# Nanobody variants against a CarD-like domain

A protein surface that mixes charged side chains with nonpolar patches and exposed backbone poses a chemical compromise: a binder must displace water without leaving polar groups buried and unpaired. The site considered here is such a surface, on the CarD-like/TRCF RNAP-interacting domain-containing protein of an Anaerolineales bacterium. All structures and effects below come from structure prediction rather than measurement, and real binding may differ.

Target sequence, which may be one domain of the protein: MIVNYSQGDWIVHAEYGLGQIKKVVEKEISGEAKRYFRIAAANSTFWVPVEQMDGELIRPLSTEDEMADALALFDKSAKEMSTNYKVRQKRIREARRRNTPRAIARLLRDLRAHWRNKRATNVSERRVYQTLKERLAREWAIVAGGRAEAMEARIDRMLNPLMATSGASALDVPVPQPEPHTTGGSRWRVWRGGQTLNR

Starting nanobody (VHH): EVQLVESGGGLVQPGGSLRLSCAASGFNFDLLSMSWVRQAPGKGLEWVATINTFGDSTDYVDSVKGRFTISRDNAKKSLYLQMNSLRAEDTAVYYCAKGAGRRRKFSYRGQGTLVTVSS

The predicted pose of the binder on its target:
């Protein structure tokens, strides 16, 4: 990293997500005083030594252009995800390690498309999807000015374009629990083999 | 190629109104905040107004609040500035810019449109 950080700056940590530098503190570790940034994230506070801020786990807040370029990927054709769980996990880990809006947006697009053709979906993958989508929306809100909830809804519309016309998910994305079906598989507009069901 | 083409400027008397337009192309207009900035003769750039990507959140420099309205049409990739109750101090070249302007994170490329407010 070639960026100098200061109090008030936003950063994105690969593990903790969006955080804001609150202050510089001096801490004594192993008998030696070192300067740390104290960083507030959504659900945590953590400290990073000043000299480690240019490591691979931290990047500055994206530019609005970088965010827009990433979000534009939602209009492009999705790349097929492997049917092998371990291969998908590896791809997810690589995208999270890269920690850029573009890498995350590409993953979100491809995961969402993967689920459109599946009868059941992996719970862990849906949790990662939701977490990364929320982080992308929060970053977009800070970068472009707005509310994170509105940005997340916009991302949902871009990933599920038919959803906007009916007020319900046109792609039948399920809730995170297993698909309990109480109603029969009519030919009407329900999901499953004829029209995909969630998971 | 990014293009921002401003229009709608002109000579107007104090108290008058003008509507500025900006036609955008070559970038993802509907995913970006957009701003108007201005440069009075012999002065630096001043941020005027910003509108978010949805068009539902706006911000203005204090000197134009209540008189100017920023708006956008994402389908036409166009940005607008309605300027009412114009004053001599509003005289400037007005530029359309990508980005949120209050924090000076904007870029502009057009030649601008001149607004002159004079008796």
């Amino acid at each position: 990293m070639i960026v100098n950080y200061s109090q008030g700056d936003w950063i994105v940590h690969a593990e903790y997500g969006l955080g804001q530098i609150k202050k510089v503190v001096e801490k004594e570790i192993s008998g030696e005083a070192k300067r740390y940034f104290r960083i507030a994230a959504a659900n945590s506070t953590f400290w990073v030594p000043v000299e480690q801020m240019d490591g691979e786990l931290i990047r500055p807040l994206s530019t609005e252009d970088e965010m827009a370029d990433a979000l534009a990927l939602f209009d492009k054709s999705a790349k097929e995800m492997s049917t092998n769980y371990k291969v998908r996990q590896k791809r997810i880990r690589e995208a999270r390690r890269r920690n850029t809006p573009r890498a995350i947006a590409r993953l979100l697009r491809d995961l969402r498309a993967h689920w459109r053709n599946k009868r059941a979906t992996n719970v862990s993958e849906r949790r990662v999807y939701q977490t990364l989508k929320e982080r992308l929306a929060r970053e977009w809100a800070i970068v472009a000015g707005g509310r994170a909830e509105a940005m997340e809804a916009r991302i949902d519309r871009m990933l599920n374009p038919l959803m906007a016309t009916s007020g319900a998910s046109a792609l039948d994305v399920p809730v995170p629990q297993p698909e309990p079906h109480t109603t029969g598989g009519s030919r009407w507009r329900v999901w499953r083999g004829g029209q995909t069901l969630n998971r | 190629e990014v293009q921002l083409v401003e229009s709608g400027g002109g000579l107007v008397q104090p108290g008058g109104s003008l509507r500025l337009s900006c036609a955008a192309s070559g970038f993802n207009f509907d995913l970006l905040s957009m701003s108007w900035v201005r440069q009075a003769p012999g002065k630096g750039l001043e941020w005027v107004a910003t509108i978010n990507t949805f068009g539902d959140s706006t911000d203005y420099v204090d000197s134009v609040k209540g008189r100017f309205t920023i708006s956008r049409d994402n389908a036409k990739k166009s940005l607008y500035l309605q300027m009412n109750s114009l004053r001599a101090e509003d005289t400037a070249v007005y530029y359309c810019a990508k980005g949120a302007g209050r924090r000076r994170k904007f870029s502009y490329r057009g030649q601008g449109t001149l607004v002159t407010v004079s008796s």

Numbering runs sequentially along each chain, with no antibody scheme applied. Each round mutates the parent, meaning the best nanobody so far, in its binding loops (CDRs).

## CDR1 and CDR2 against the target helices

In round 1, D30N + F54D is expected to leave affinity about the same, and the starting design remains the parent. N30 preserves the backbone hydrogen bond to target R154. F54 lies against target A150, M151 and R154, whereas D54, in a shifted pose, touches only R154 and forms a salt bridge with it. The charge pair may compensate for the lost nonpolar contact.

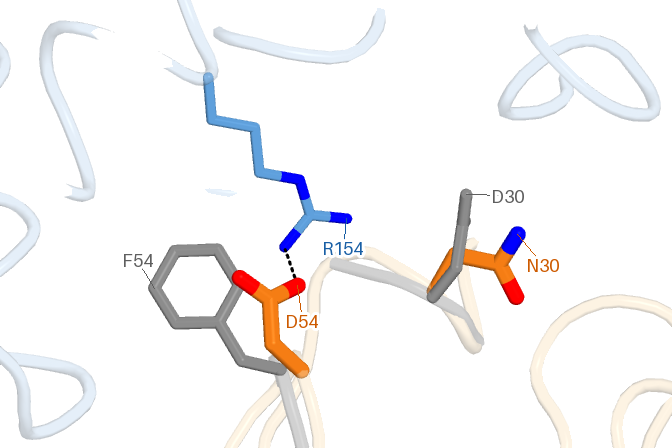
D30N + F54D beside target R154, with old side chains in gray, new ones in orange and target residues in blue. Throughout, dashed lines are the polar contacts of just the one model drawn; some don't hold up in repeat predictions, and the text doesn't count them.

Round 2 tests N28L + F54Y, which is predicted to weaken binding greatly and is dropped. In the parent, N28 only grazes target A68 and A72, while F54 sits against a helix. The variant cannot be placed reliably, so contacts cannot show whether the leucine, the added hydroxyl or their combination is responsible.

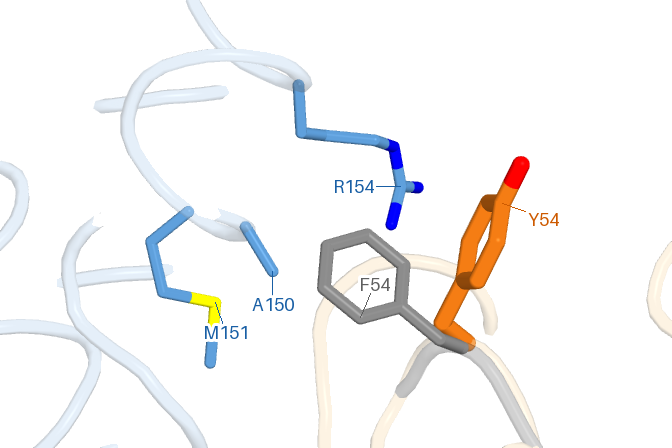
F54Y overlaid on the parent's pose, with target A150, M151 and R154.

F54D alone, in round 3, is computed to be roughly neutral and is not retained. The pose shifts, and contact with target A150 and M151 again gives way to a salt bridge with R154. The agreement with round 1 suggests that D30N matters little there, and that position 54 can engage this helix through either packing or charge.

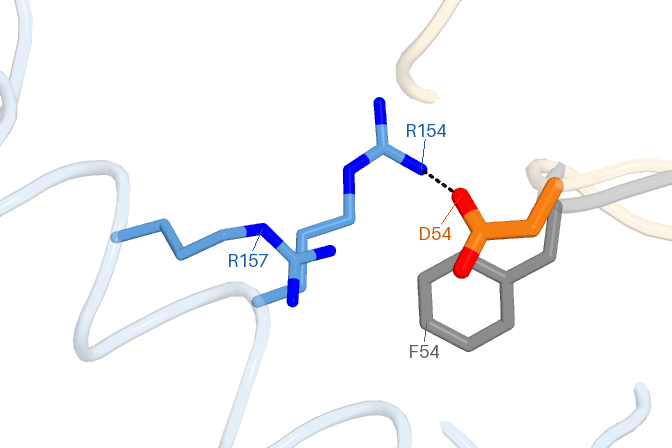
F54D with target R154 and R157.

In round 4, L31R is expected to reduce affinity sharply, so leucine stays. Binder L31 nestles among target A68, L71, A72, W140 and M158, and the arginine variant has no dependable pose. A likely reason is that this hydrophobic pocket offers a long, charged side chain little to replace the water it must shed.

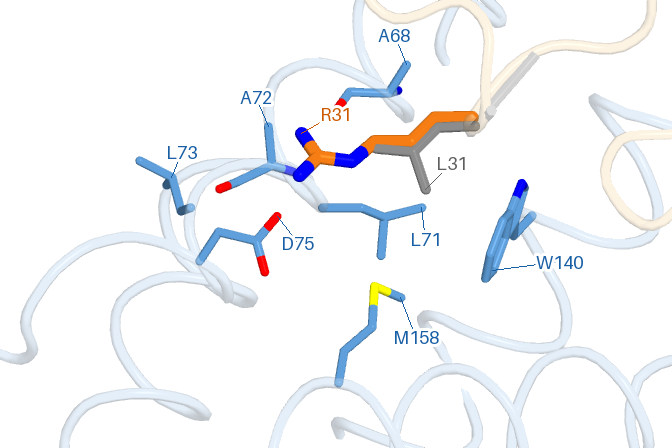
L31R overlaid on the parent's pose, among target A68, L71, A72, W140 and M158.

L32V, in round 5, is computed to be unfavorable and is discarded. Leucine reaches both E64 and A68 of the target, but valine keeps only E64 as the pose shifts. Both side chains are nonpolar, so the cost probably lies in valine's shorter reach and its branching close to the backbone.

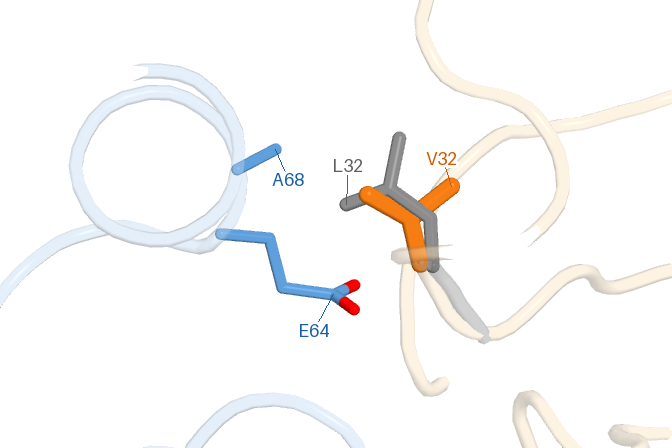
L32V with target E64 and A68.

Round 6 combines L32V + N52Y and is predicted to weaken binding severely, leaving the parent in place. Binder N52 lightly brushes target A144 and G145, and no reliable pose emerges after the mutations. Because the loss exceeds that of L32V alone, tyrosine appears to add a penalty, perhaps by crowding the target backbone.

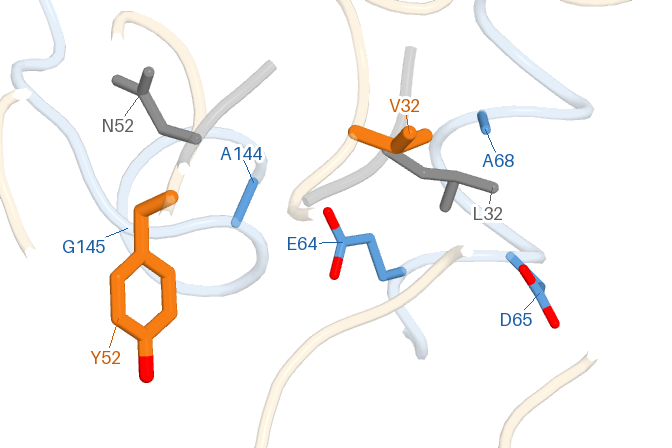
L32V + N52Y near target E64, A68, A144 and G145.

In round 7, N28I + A100G is expected to enhance affinity, and the variant becomes the parent. I28 settles against target A72, which asparagine hardly reaches, while G100, like the alanine before it, just skims target E64. In the shifted pose, binder L31 gains a backbone hydrogen bond to target W140, and binder R104 bonds to the backbone of target V143. Binder D30 loses its backbone bond to target R154. Added nonpolar contact and a more pliable CDR3 are both plausible causes, and this round does not separate them.

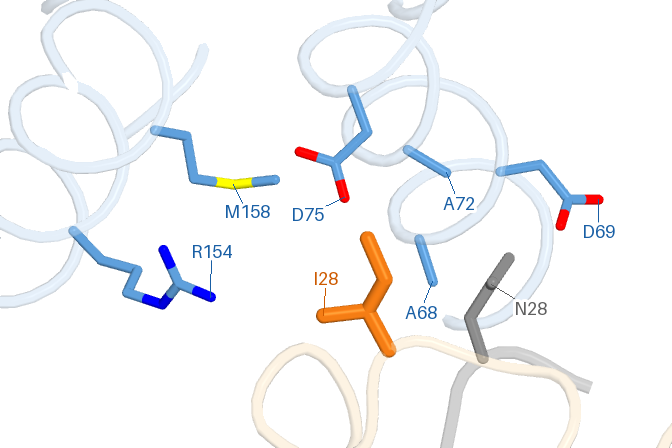
N28I with nearby target residues, including A68, D69 and A72.

## CDR3 and its surroundings

Round 8 introduces R102Y, which is predicted to strengthen binding and is carried forward. Arginine has no persistent partner, whereas tyrosine lies against target W10, L61, I142 and V143 and pairs backbone to backbone with V143. The ring probably suits this nonpolar patch better than a flexible cation does. As the pose adjusts, binder N52 meets target G145, the backbone of binder G101 bonds to target E64, and binder R103 forms a salt bridge with target D9. Binder L31 loses contact with target M158, and binder R104 gives up its hydrogen bond.

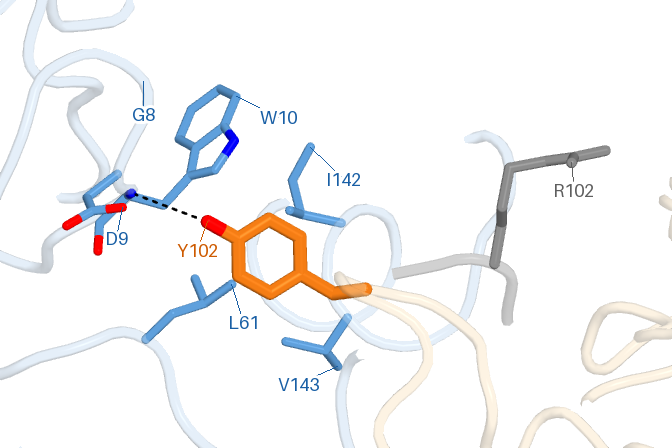
R102Y with target D9, W10, L61, I142 and V143.

K98I, in round 9, is computed to be strongly unfavorable, and lysine is kept. K98 forms a salt bridge with target D65 and rests against target W188, while isoleucine makes only glancing contact with D65. Binder L31 also parts from target A68, and binder Y102 from target I142. The charge pair thus seems to help seat the wider interface.

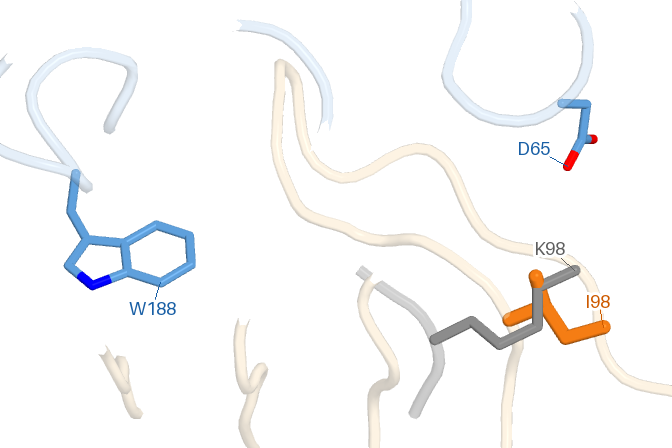
K98I with target D65 and W188.

In round 10, S107R is predicted to leave binding essentially unchanged and is not adopted. Serine touches target W188. Arginine keeps that contact, reaches target V190 and forms a salt bridge with target D65. Binder L31 also regains target M158, and binder R109 makes a backbone hydrogen bond to target R189. These additions do not explain the flat result, although the cost of desolvating and ordering an arginine may offset them.

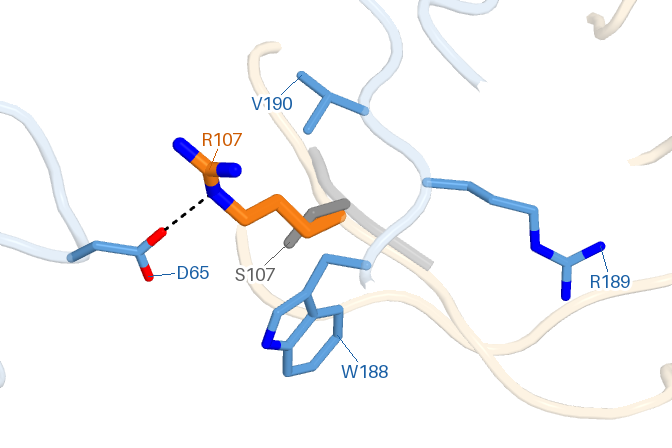
S107R with target D65, W188, R189 and V190.

## CDR2 and the target's glycine loop

Round 11 makes T53A, which is expected to reduce affinity and is set aside. Threonine leans on target M151, but alanine loses that contact and scarcely reaches target A144. The pose shifts, and binder Y102 separates from target I142. A lone methyl group is probably too small to fill this space.

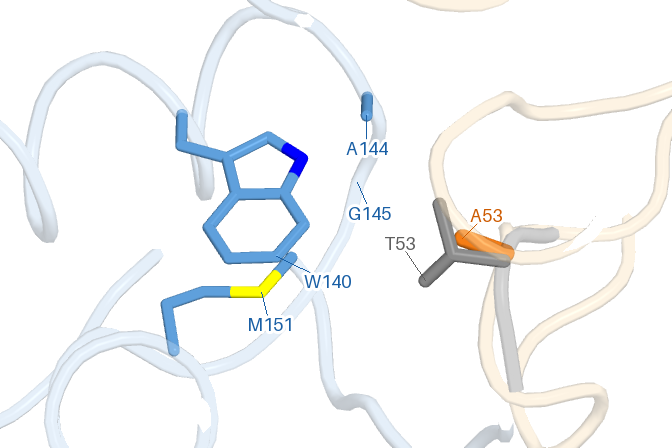
T53A with target W140, A144, G145 and M151.

T53P + S57Y, in round 12, is computed to be favorable and gives the new parent. P53 contacts target A144 as well as M151. Y57 lies along target G146 and R147, where serine has no lasting contact, and the adjusted pose brings binder F54 against target W140. Proline may stiffen CDR2 while supplying compact nonpolar bulk, and a flat ring suits the exposed backbone of a glycine loop. Neither mutation is tested alone, so the gain belongs to the pair.

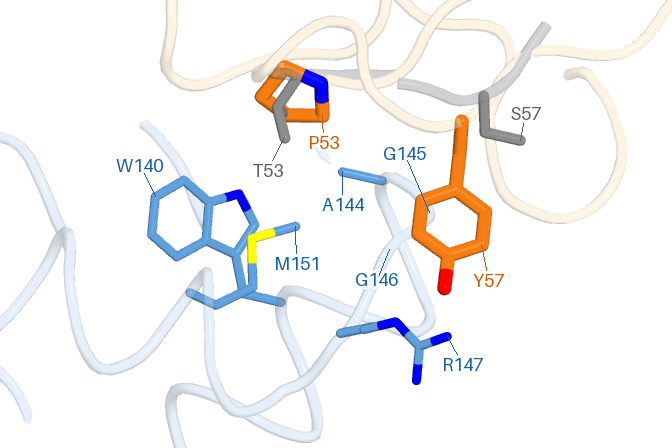
T53P + S57Y with target W140, A144, G145, G146, R147 and M151.

In round 13, Y57Q + G99D is predicted to weaken binding greatly and is rejected. The variant has no trustworthy pose, so any explanation rests on the parent. Glutamine removes the ring that covers target G146 and R147. Binder G99 sits at the edge of target E64, where an aspartate could bring both crowding and charge repulsion.

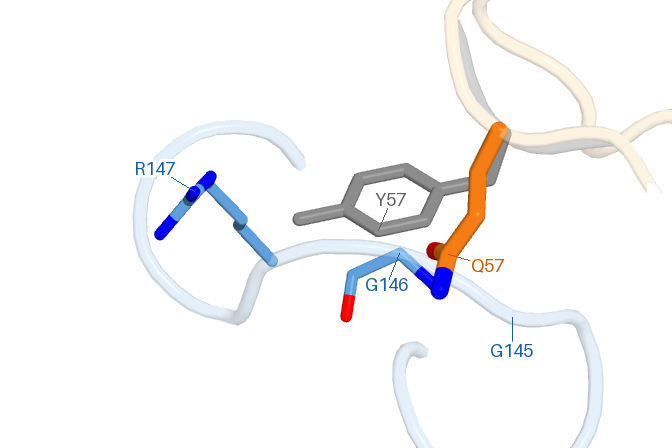
Y57Q overlaid on the parent's pose, with target G145, G146 and R147.

Round 14 tests N52G + Y57W, with little expected change in affinity and no change of parent. Glycine forfeits the hydrogen bond from binder N52 to the backbone of target G145. In a shifted pose, W57 covers target G145, G146 and W188 in place of G146 and R147. The larger ring may make up for the lost bond, or both mutations may be nearly neutral.

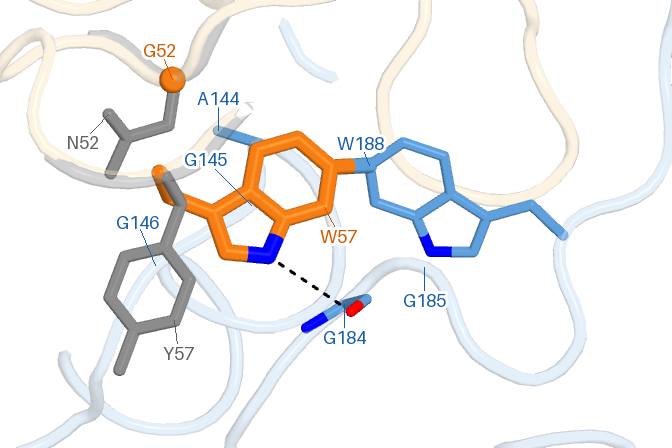
N52G + Y57W near target A144, G145, G146 and W188.

## Where the three CDRs meet

Y57N + Y102R, in round 15, is expected to reduce affinity, and both tyrosines stay. N57 has no stable hold on the target. R102 keeps the backbone pairing with target V143 and touches I142, but lacks the ring's packing against target W10, L61 and V143. The shifted pose also breaks the salt bridge from binder R103 to target D9. New contacts, including those of binder V2 and L45 with target W188 and W191, apparently fail to compensate. The result agrees with round 8, although Y57N may share the cost.

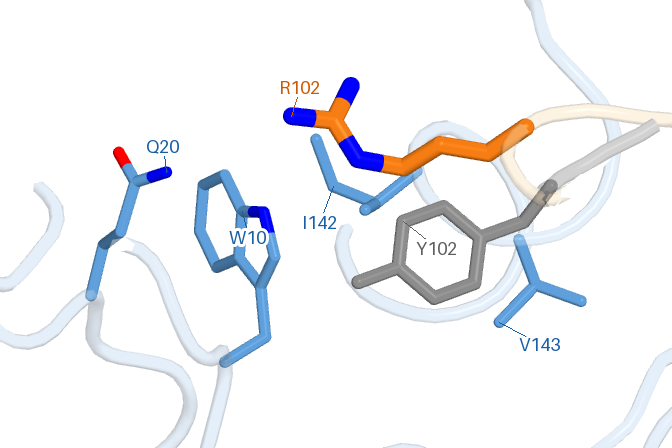
Y102R with target W10, Q20, I142 and V143.

In round 16, P53G + Y102F is computed to be unfavorable and is not kept. G53 loses proline's contacts with target A144 and M151. F102 moves from the tyrosine's patch to target A144 and G145, abandoning the backbone pairing. Binder L31, G101 and R103 also lose their links to target A68, E64 and D9, respectively. Either a looser CDR2 or the missing hydroxyl could drive this rearrangement.

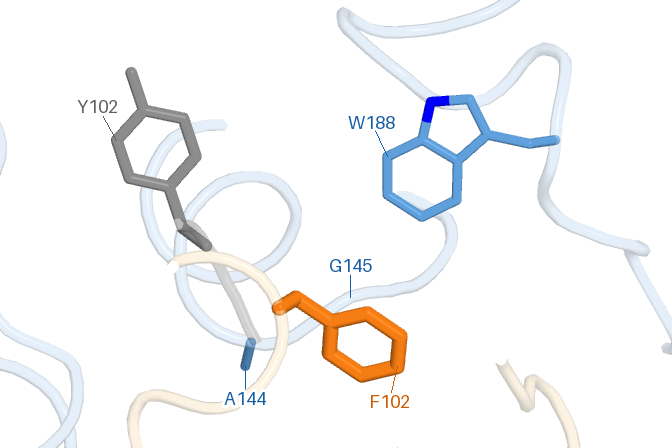
Y102F with target A144, G145 and W188.

Round 17 brings P53M + G101K, which is predicted to weaken binding sharply, so the parent stands. M53 still touches target M151 but exchanges A144 for W140. K101 loses glycine's backbone hydrogen bond to target E64 and finds no steady partner. In the shifted pose, binder L31 loses its hydrogen bond to target W140, binder F54 leaves the same residue, and binder Y57 leaves target G146. Binder V2 and L4 gain target W188, and binder S33 bonds to the backbone of target A144. Added bulk at either mutated position may push the loops out of register.

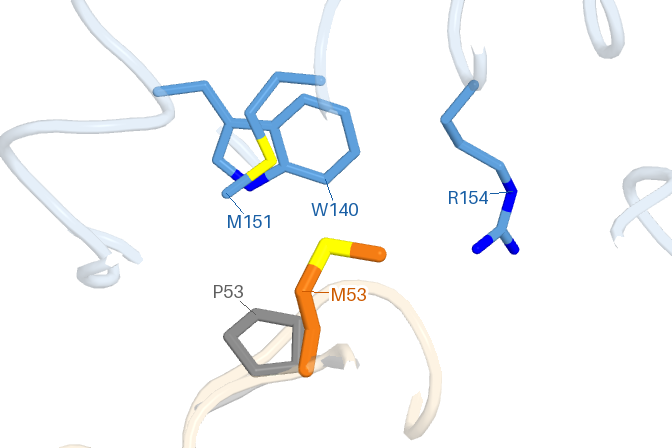
P53M with target W140, M151 and R154.

For S33W + F54A, in round 18, affinity is expected to fall steeply, and the pair is dropped. Binder S33 bonds to target E64 through both backbone and hydroxyl. W33 keeps the backbone bond, lies against target E64 and A144, and bonds to the backbone of target V143. A54 loses the ring's contacts with target W140, A150, M151 and R154, and merely brushes V175. The nanobody adopts a different pose, plausibly because bulk is added at one position and removed at another.

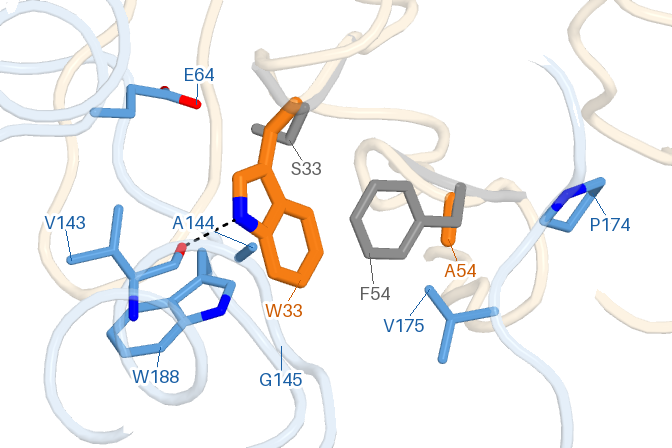
S33W + F54A near target E64, V143, A144 and V175.

## The whole interface

The best design is that of round 12, carrying N28I + T53P + S57Y + A100G + R102Y. It is predicted to bind far more strongly than the starting nanobody, and its interface is modelled with confidence.

Final sequence: EVQLVESGGGLVQPGGSLRLSCAASGFIFDLLSMSWVRQAPGKGLEWVATINPFGDYTDYVDSVKGRFTISRDNAKKSLYLQMNSLRAEDTAVYYCAKGGGYRRKFSYRGQGTLVTVSS

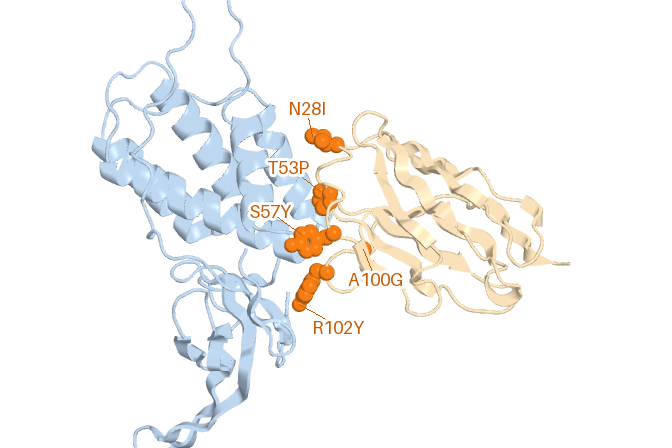
The final complex, with the target in pale blue, the nanobody in pale orange and side chains that differ from the start as orange spheres.

The predictions favor a binder that covers the target's nonpolar patches and pairs the polar groups around them. In CDR1, this means leucine at 31 in the pocket around target L71 and W140, and leucine at 32 to reach target A68. In CDR3, it means lysine at 98 opposite target D65, and tyrosine at 102 against target W10, L61 and V143. In CDR2, position 53 favors compact bulk against target M151, while 54 accepts either phenylalanine for packing or aspartate for pairing with target R154. Paired mutations give less direct support for binder I28, a small hydrogen-bonding S33, an aromatic ring at 57 and glycines at 99 to 101.

The predictions disfavor placing arginine in the pocket at 31, shortening 32 or 53, and removing the charge at 98. Large side chains at 33 and 52, and charged ones in the CDR3 glycine stretch, are also suspect. Extra peripheral contacts, such as those around target W188, are not in themselves a sign of higher predicted affinity.